Mutations in a minibinder against a Thomasclavelia FCP1 homology domain-containing protein

The target is the FCP1 homology domain-containing protein from Thomasclavelia.

Target sequence: MNDETVYIFLDVDGVLNNDIARKKYRGTDMRMLNDNNLAELANLVNKINKHYLIVLISTWRYYIDNINILKKSLNKYGLSLSDCLDIDYTKSRGELIIEYCQKRNILFNNILILDDTYIGELSTRLVKCNFKFGLTKQETENALKLLR

Starting binder sequence: SRYPLSPEAQRRLPRYRRRFGAAVAELVEENSRAAQDPRVDRREFKRRLDRAEGAAVIILRRQGRSRADEYELFGVFYQLEFEHEDRLRRARRR

A model of the two together, with the target as the first chain:
């Protein structure tokens, strides 16, 4: 029964890092995640006060070593990556999220999307992060309003 | 109609053909040209890159390419996203 579980569809770039962090990694082998953005995700899930699952929607999911870096960073803050969105280059991110929900009988009122880009018909469940700052306390407040 | 490649992209493409093969290099070339076009907005370009990157990863895996090739590919598409965002910011300031 998934009607009490919050499914958090999580992007990485512009959410768990930001414009400043991306500038640091231009020309390197590894992207750096931002500790303040990660801590804010931990704050958000603690405030939800419900069972939750985190589903990766980022292009980071294409690369197992990037997934492993993300898992390690999330674990540092007491978080776990639960699943990854399917890879299908013929479909939009929104189409893949809808299919994910339909296959699992997940109600759209039980989802939260954290992304710095617009996702069409799922816009009522989107907490749009500012690419410059990533996930901040303002986005946490916005997310909690969507979950009331 | 099509934007010219940046000097940096022109230098990189032969290396990508050798490392990734022609099909992936064509995807990179198409998107390197699109990255220079300020008429494509950030969201449209990001959606375009997400699809191209997914297709390229599938091609590399079918070819049995190494994890090192996949990590370089991630860096290539990350750089294209940054180049286009930089291009958009400069177009608005000029």
């Amino acid at each position: 029964m998934n009607d009490e579980t919050v499914y958090i569809f999580l992007d990485v770039d512009g959410v768990l890092n930001n414009d400043i962090a991306r500038k640091k990694y231009r020309g390197t082998d590894m992207r750096m995640l931002n500790d303040n953005n990660l801590a804010e995700l931990a704050n958000l899930v603690n405030k939800i006060n419900k069972h939750y699952l985190i589903v990766l929607i980022s292009t980071w999911r294409y690369y197992i070593d990037n997934i492993n870096i993300l898992k390690k960073s999330l674990n540092k803050y007491g978080l776990s990556l639960s699943d990854c969105l399917d890879i299908d280059y013929t479909k939009s991110r929104g189409e893949l999220i809808i299919e994910y929900c339909q296959k699992r009988n997940i109600l759209f009122n039980n989802i939260l999307i954290l992304d710095d880009t617009y996702i069409g018909e799922l816009s009522t469940r989107l907490v749009k992060c500012n690419f410059k700052f990533g996930l901040t306390k303002q986005e946490t407040e916005n997310a909690l309003k969507l979950l009331r | 109609s099509r934007y010219p490649l940046s000097p940096e992209a022109q230098r990189r493409l032969p290396r990508y053909r050798r490392r990734f093969g022609a099909a992936v290099a064509e995807l990179v070339e198409e998107n390197s040209r699109a990255a220079q076009d300020p008429r494509v907005d950030r969201r449209e370009f990001k959606r375009r890159l997400d699809r191209a990157e997914g297709a390229a990863v599938i091609i590399l895996r079918r070819q049995g390419r190494s994890r090192a090739d996949e990590y370089e590919l991630f860096g290539v598409f990350y750089q294209l996203e940054f180049e286009h965002e930089d291009r958009l910011r400069r177009a608005r300031r000029r």

All structures here are predicted, and every binding outcome is computed from their interfaces rather than measured.

Candidate 1. With isoleucine in place of the binder's Glu81, affinity is estimated to be far lower than that of the starting design, which serves as the reference. Glu81, on helix 4, forms a salt bridge with target Arg22. Isoleucine has no charge to pair with arginine, which may explain the drop, but the candidate cannot be placed reliably on the target, so its contacts are unknown.

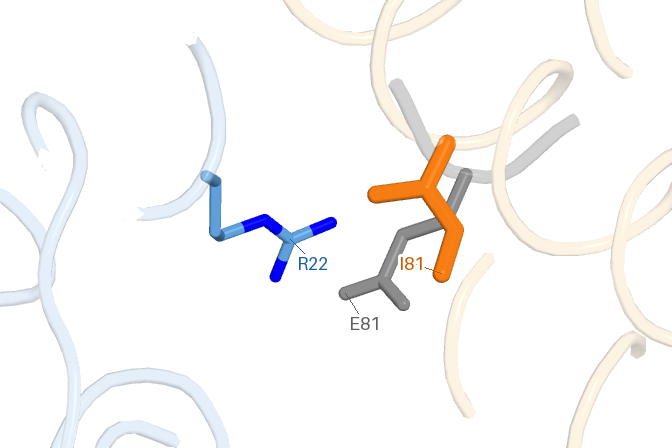
Isoleucine in place of Glu81 near target Arg22, overlaid on the reference pose, with the old side chain gray, the new one orange and target residues blue. Here and below, any dashes link polar atoms that lie close in one sampled model; the text counts only contacts that most of the models share.

Candidate 2. The binding prediction for arginine in place of Lys46 is a large loss. This helix 3 lysine rests against target Thr117, close to the like charge of target Arg93. Arginine keeps the charge, yet no dependable binding arrangement emerges. Its broader guanidinium group may fit poorly beside another arginine.

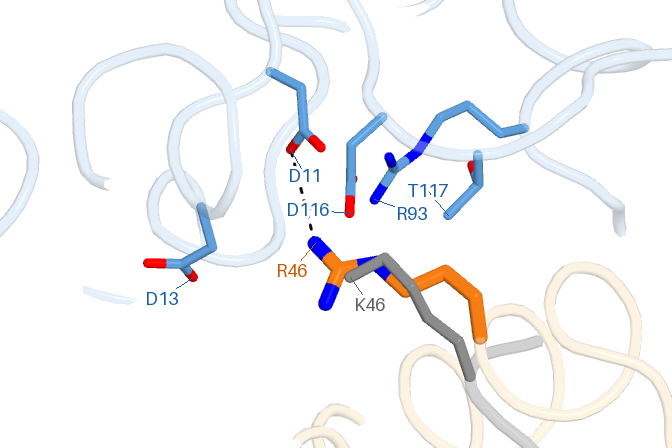
Arginine in place of Lys46, with target Asp11, Asp13, Arg93, Asp116 and Thr117.

Candidate 3. Tryptophan in place of Val57, set against the reference, is predicted to bind better. The helix 3 valine touches target Tyr62 and Tyr63. Tryptophan keeps these contacts, reaches target Ile87 and hydrogen-bonds to the Tyr62 backbone, suggesting that a large ring with a donor group suits this aromatic patch. Elsewhere, binder Lys46 gains a salt bridge with target Asp116, while binder Arg61 loses its own bond to the Tyr62 backbone. This candidate becomes the reference.

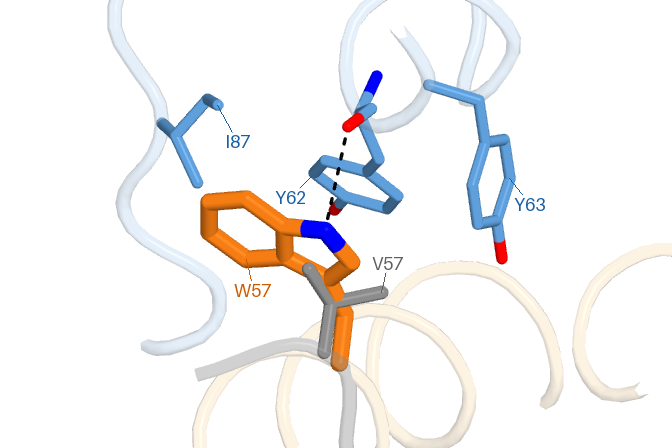
Tryptophan in place of Val57, with target Tyr62, Tyr63 and Ile87.

Candidate 4. With phenylalanine in place of Arg67, estimated affinity falls far below that of the reference. From helix 4, the arginine lies against target Ile64 and forms a salt bridge with target Asp65. Phenylalanine makes no consistent contact with the target. The site probably needs a long, positive side chain that can reach the aspartate.

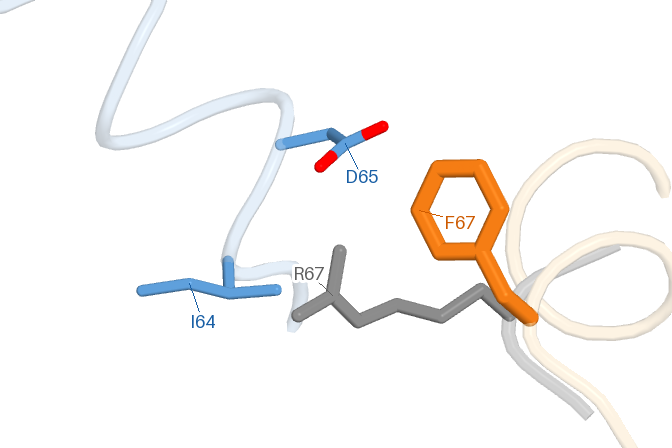
Phenylalanine in place of Arg67, with target Ile64 and Asp65.

Candidate 5. For aspartate in place of Glu53, the computed result is a large loss in binding. Glu53, on helix 3, nestles among target Thr59, Tyr62 and Tyr63 and hydrogen-bonds to Thr59 and Tyr63. The candidate has no well-defined position on the target. Since aspartate carries the same charge but is one carbon shorter, reach may be what matters, although its weaker preference for helices could contribute.

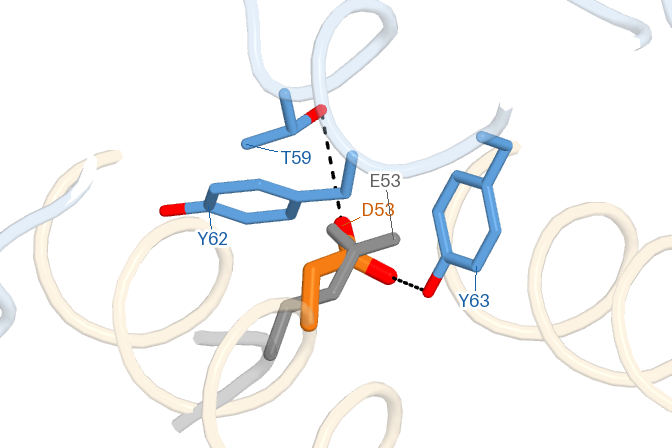
Aspartate in place of Glu53, with target Thr59, Tyr62 and Tyr63.

Candidate 6. Serine in place of Ala55 is modelled as binding worse than the reference. Both residues sit against target Tyr89 from helix 3, so the contacts alone do not explain the difference. A polar hydroxyl may be a poorer neighbour for the ring than alanine's methyl group.

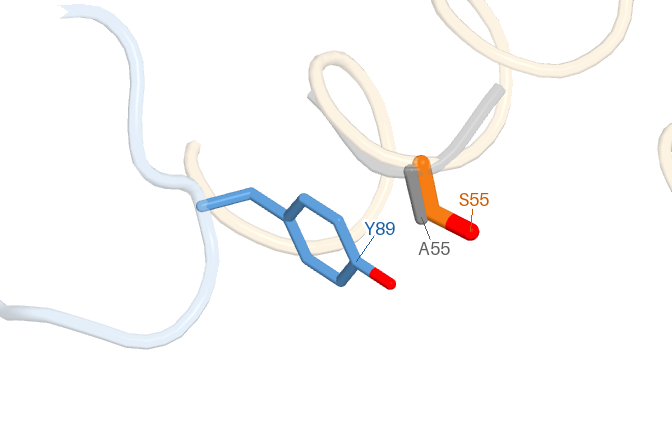
Serine in place of Ala55, with target Tyr89.

Candidate 7. With tyrosine in place of Glu53 and valine in place of Glu81, affinity is expected to be far lower than that of the reference. There, Glu53 hydrogen-bonds to target Thr59 and Tyr63, while Glu81 sits near the like charge of target Asp13. Any relief of that repulsion appears insufficient, and the new complex is too uncertain to interpret. Single mutations at both positions fare badly in candidates 1 and 5, so either change could be responsible.

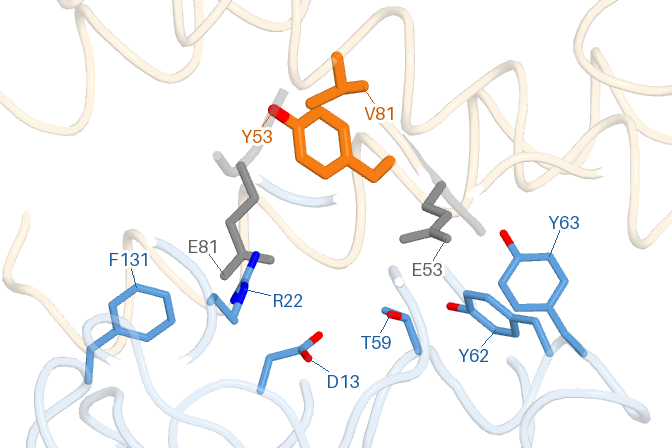
Tyrosine in place of Glu53 and valine in place of Glu81, overlaid on the reference pose, with target Asp13, Arg22, Thr59, Tyr62, Tyr63 and Phe131.

Candidate 8. The prediction for proline in place of Phe82 is a large loss in binding. Phe82 leans on target Arg26 in the reference, whereas the candidate finds no convincing fit. Proline lacks the backbone amide hydrogen that a helix relies on, so distortion of helix 4 is a likely cause.

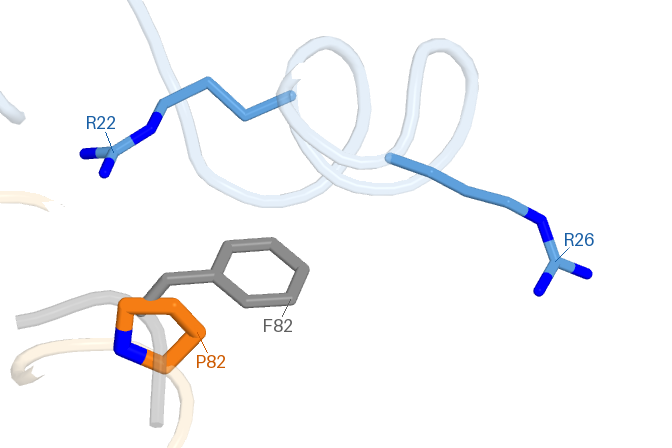
Proline in place of Phe82, overlaid on the reference pose, with target Arg22 and Arg26.

Candidate 9. Methionine in place of Lys46, together with tryptophan in place of Phe74, is predicted to bind far worse than the reference. Methionine still touches target Thr117 but gives up the lysine's salt bridges with target Asp11, Asp115 and Asp116. On helix 4, tryptophan meets the same target residues as phenylalanine: Met30, Arg31, Trp60 and Tyr63. Losing the charge beside an acidic cluster is the more obvious explanation, but the larger ring is not tested alone.

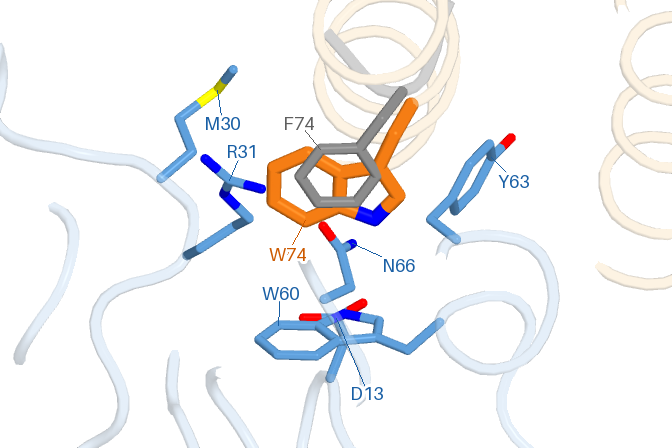
Tryptophan in place of Phe74, with target Asp13, Met30, Arg31, Trp60, Tyr63 and Asn66.

Candidate 10. With aspartate in place of Arg43, affinity is estimated to be higher than that of the reference. The helix 3 arginine merely rests on target Tyr118. Aspartate keeps that contact, hydrogen-bonds to the Tyr118 backbone and forms a salt bridge with target Lys128, so a short acid seems to complement this spot better than a long base. Binder Asp50 also gains contact with target Thr59 and a hydrogen bond to target Tyr62. The reference now carries Asp43 and Trp57.

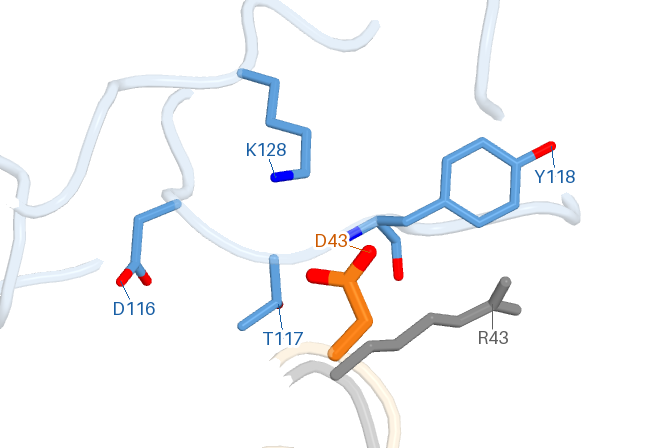
Aspartate in place of Arg43, with target Asp116, Thr117, Tyr118 and Lys128.

Candidate 11. For tyrosine in place of Phe82, predicted binding is essentially unchanged. Phenylalanine lies against target Arg22 and Arg26, while tyrosine holds no lasting contact, and binder Asp86 loses a salt bridge with Arg26. These contacts apparently contribute little, which supports a backbone explanation for the proline result. The reference keeps Phe82.

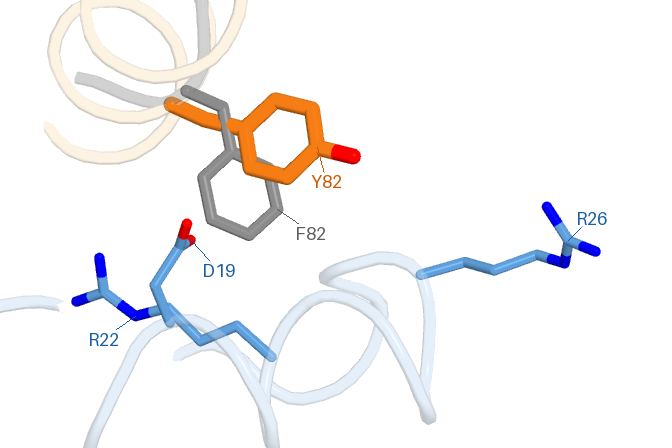
Tyrosine in place of Phe82, with target Asp19, Arg22 and Arg26.

Candidate 12. Glutamate in place of Phe82 is computed to bind about as well as the reference. It trades the ring's packing against target Arg22 and Arg26 for salt bridges with the same residues. The attraction may be offset by lost packing and the cost of drawing charged groups out of water. The mutation is not carried forward.

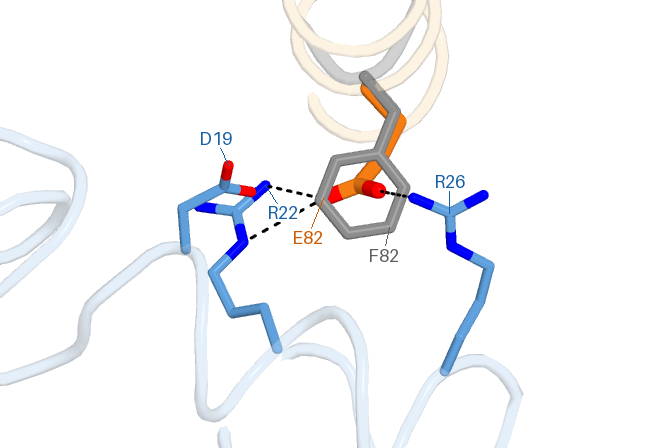
Glutamate in place of Phe82, with target Asp19, Arg22 and Arg26.

Candidate 13. With alanine in place of Asp50 and aspartate in place of Tyr78, estimated affinity is lower than that of the reference. Asp50, on helix 3, touches target Thr59, hydrogen-bonds to target Tyr62 and pairs with target Arg93; alanine only grazes Thr59 and Tyr62. On helix 4, Asp78 exchanges the tyrosine's contact with target Met30 for salt bridges with target Arg22 and Arg31, but approaches the like charge of target Asp13. The lost Asp50 interactions or this repulsion may outweigh the new bridges, and the paired mutations leave the cause open.

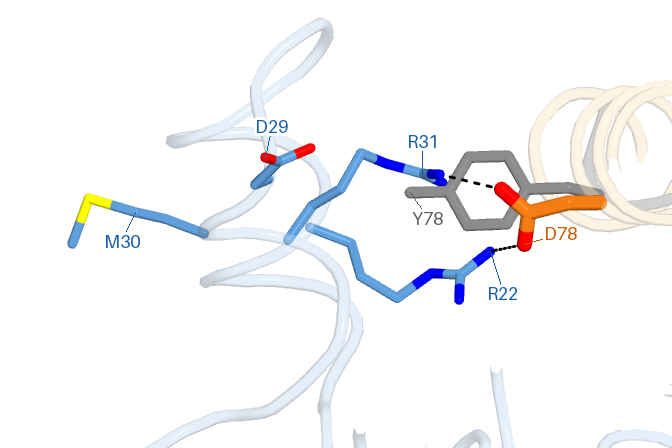
Aspartate in place of Tyr78, with target Arg22, Asp29, Met30 and Arg31.

Candidate 14. The binding prediction for leucine in place of Asp43 with arginine in place of Glu53 is a large loss. No trustworthy placement on the target results. Leucine's side chain cannot reproduce the aspartate's bonds to target Lys128 and the Tyr118 backbone, and arginine reverses the charge where glutamate bonds to target Thr59 and Tyr63. Either mutation, or both, could account for the drop.

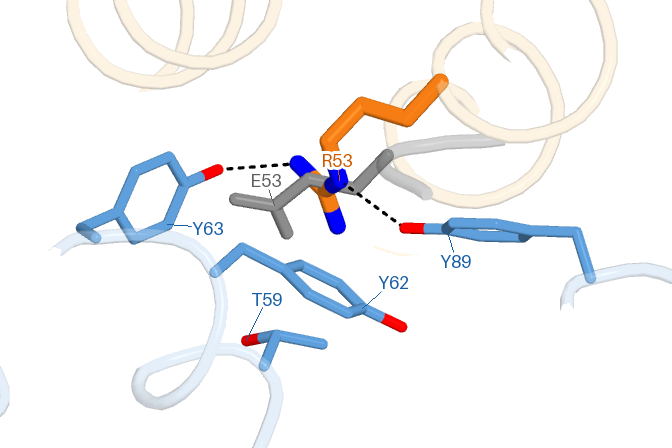
Arginine in place of Glu53, with target Thr59, Tyr62, Tyr63 and Tyr89.

Candidate 15. Valine in place of Trp57, combined with glutamate in place of Tyr78, is predicted to bind better than the reference. The restored valine touches target Tyr63 but gives up Tyr62 and Ile87, and binder Arg61 resumes its hydrogen bond to the Tyr62 backbone. Glu78 leaves target Met30, forms salt bridges with target Arg22 and Arg31, and lies along Arg31. Unlike Asp78, it shows no close approach to target Asp13, perhaps thanks to its extra length. Because tryptophan outranks valine in candidate 3, Glu78 is a plausible source of the gain, but no candidate isolates it. Both mutations are kept.

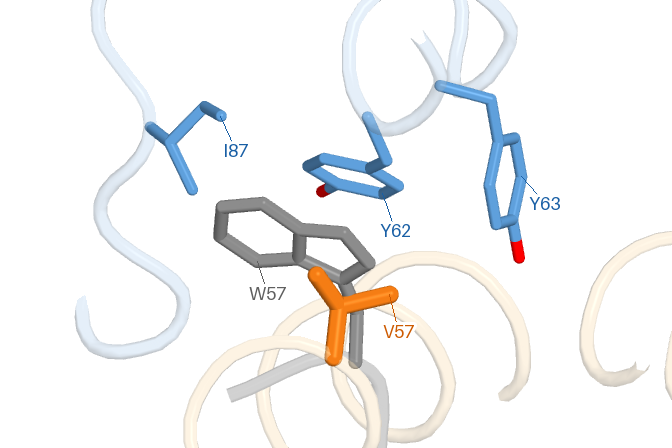
Valine in place of Trp57, with target Tyr62, Tyr63 and Ile87.

Candidate 15 is the best design overall, with a confidently modelled interface and predicted binding far better than that of the start. With position 57 back to valine, it differs from the start only by aspartate in place of Arg43 and glutamate in place of Tyr78.

Final binder sequence: SRYPLSPEAQRRLPRYRRRFGAAVAELVEENSRAAQDPRVDRDEFKRRLDRAEGAAVIILRRQGRSRADEYELFGVFEQLEFEHEDRLRRARRR

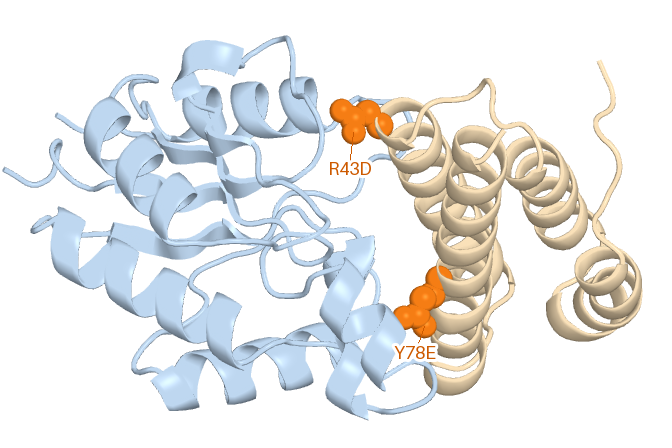
The whole final complex, with the target pale blue, the binder pale orange and the side chains that differ from the start, Asp43 and Glu78, as orange spheres.

The predictions favor a binder whose helices 3 and 4 match the target's local charges while packing around its Tyr62 and Tyr63. On helix 3, that means a short acid at 43 for target Lys128 and the Tyr118 backbone, lysine at 46 for target Asp116, glutamate at 53 for target Tyr63, and alanine at 55 against target Tyr89. Aspartate at 50, facing target Arg93, is probably worth keeping. Position 57 accommodates either valine or tryptophan against the aromatic patch.

On helix 4, they favor arginine at 67 for target Asp65 and glutamate at 81 for target Arg22. The best design also offers Phe74 to target Met32 and Tyr63, and Glu78 to target Arg22 and Arg31. Position 82 accepts phenylalanine, tyrosine or glutamate about equally. The predictions argue against proline there, against hydrophobic replacements for the charges at 67 and 81, and against assuming that the same charge is enough at 46 and 53, where side-chain length and shape also appear to matter.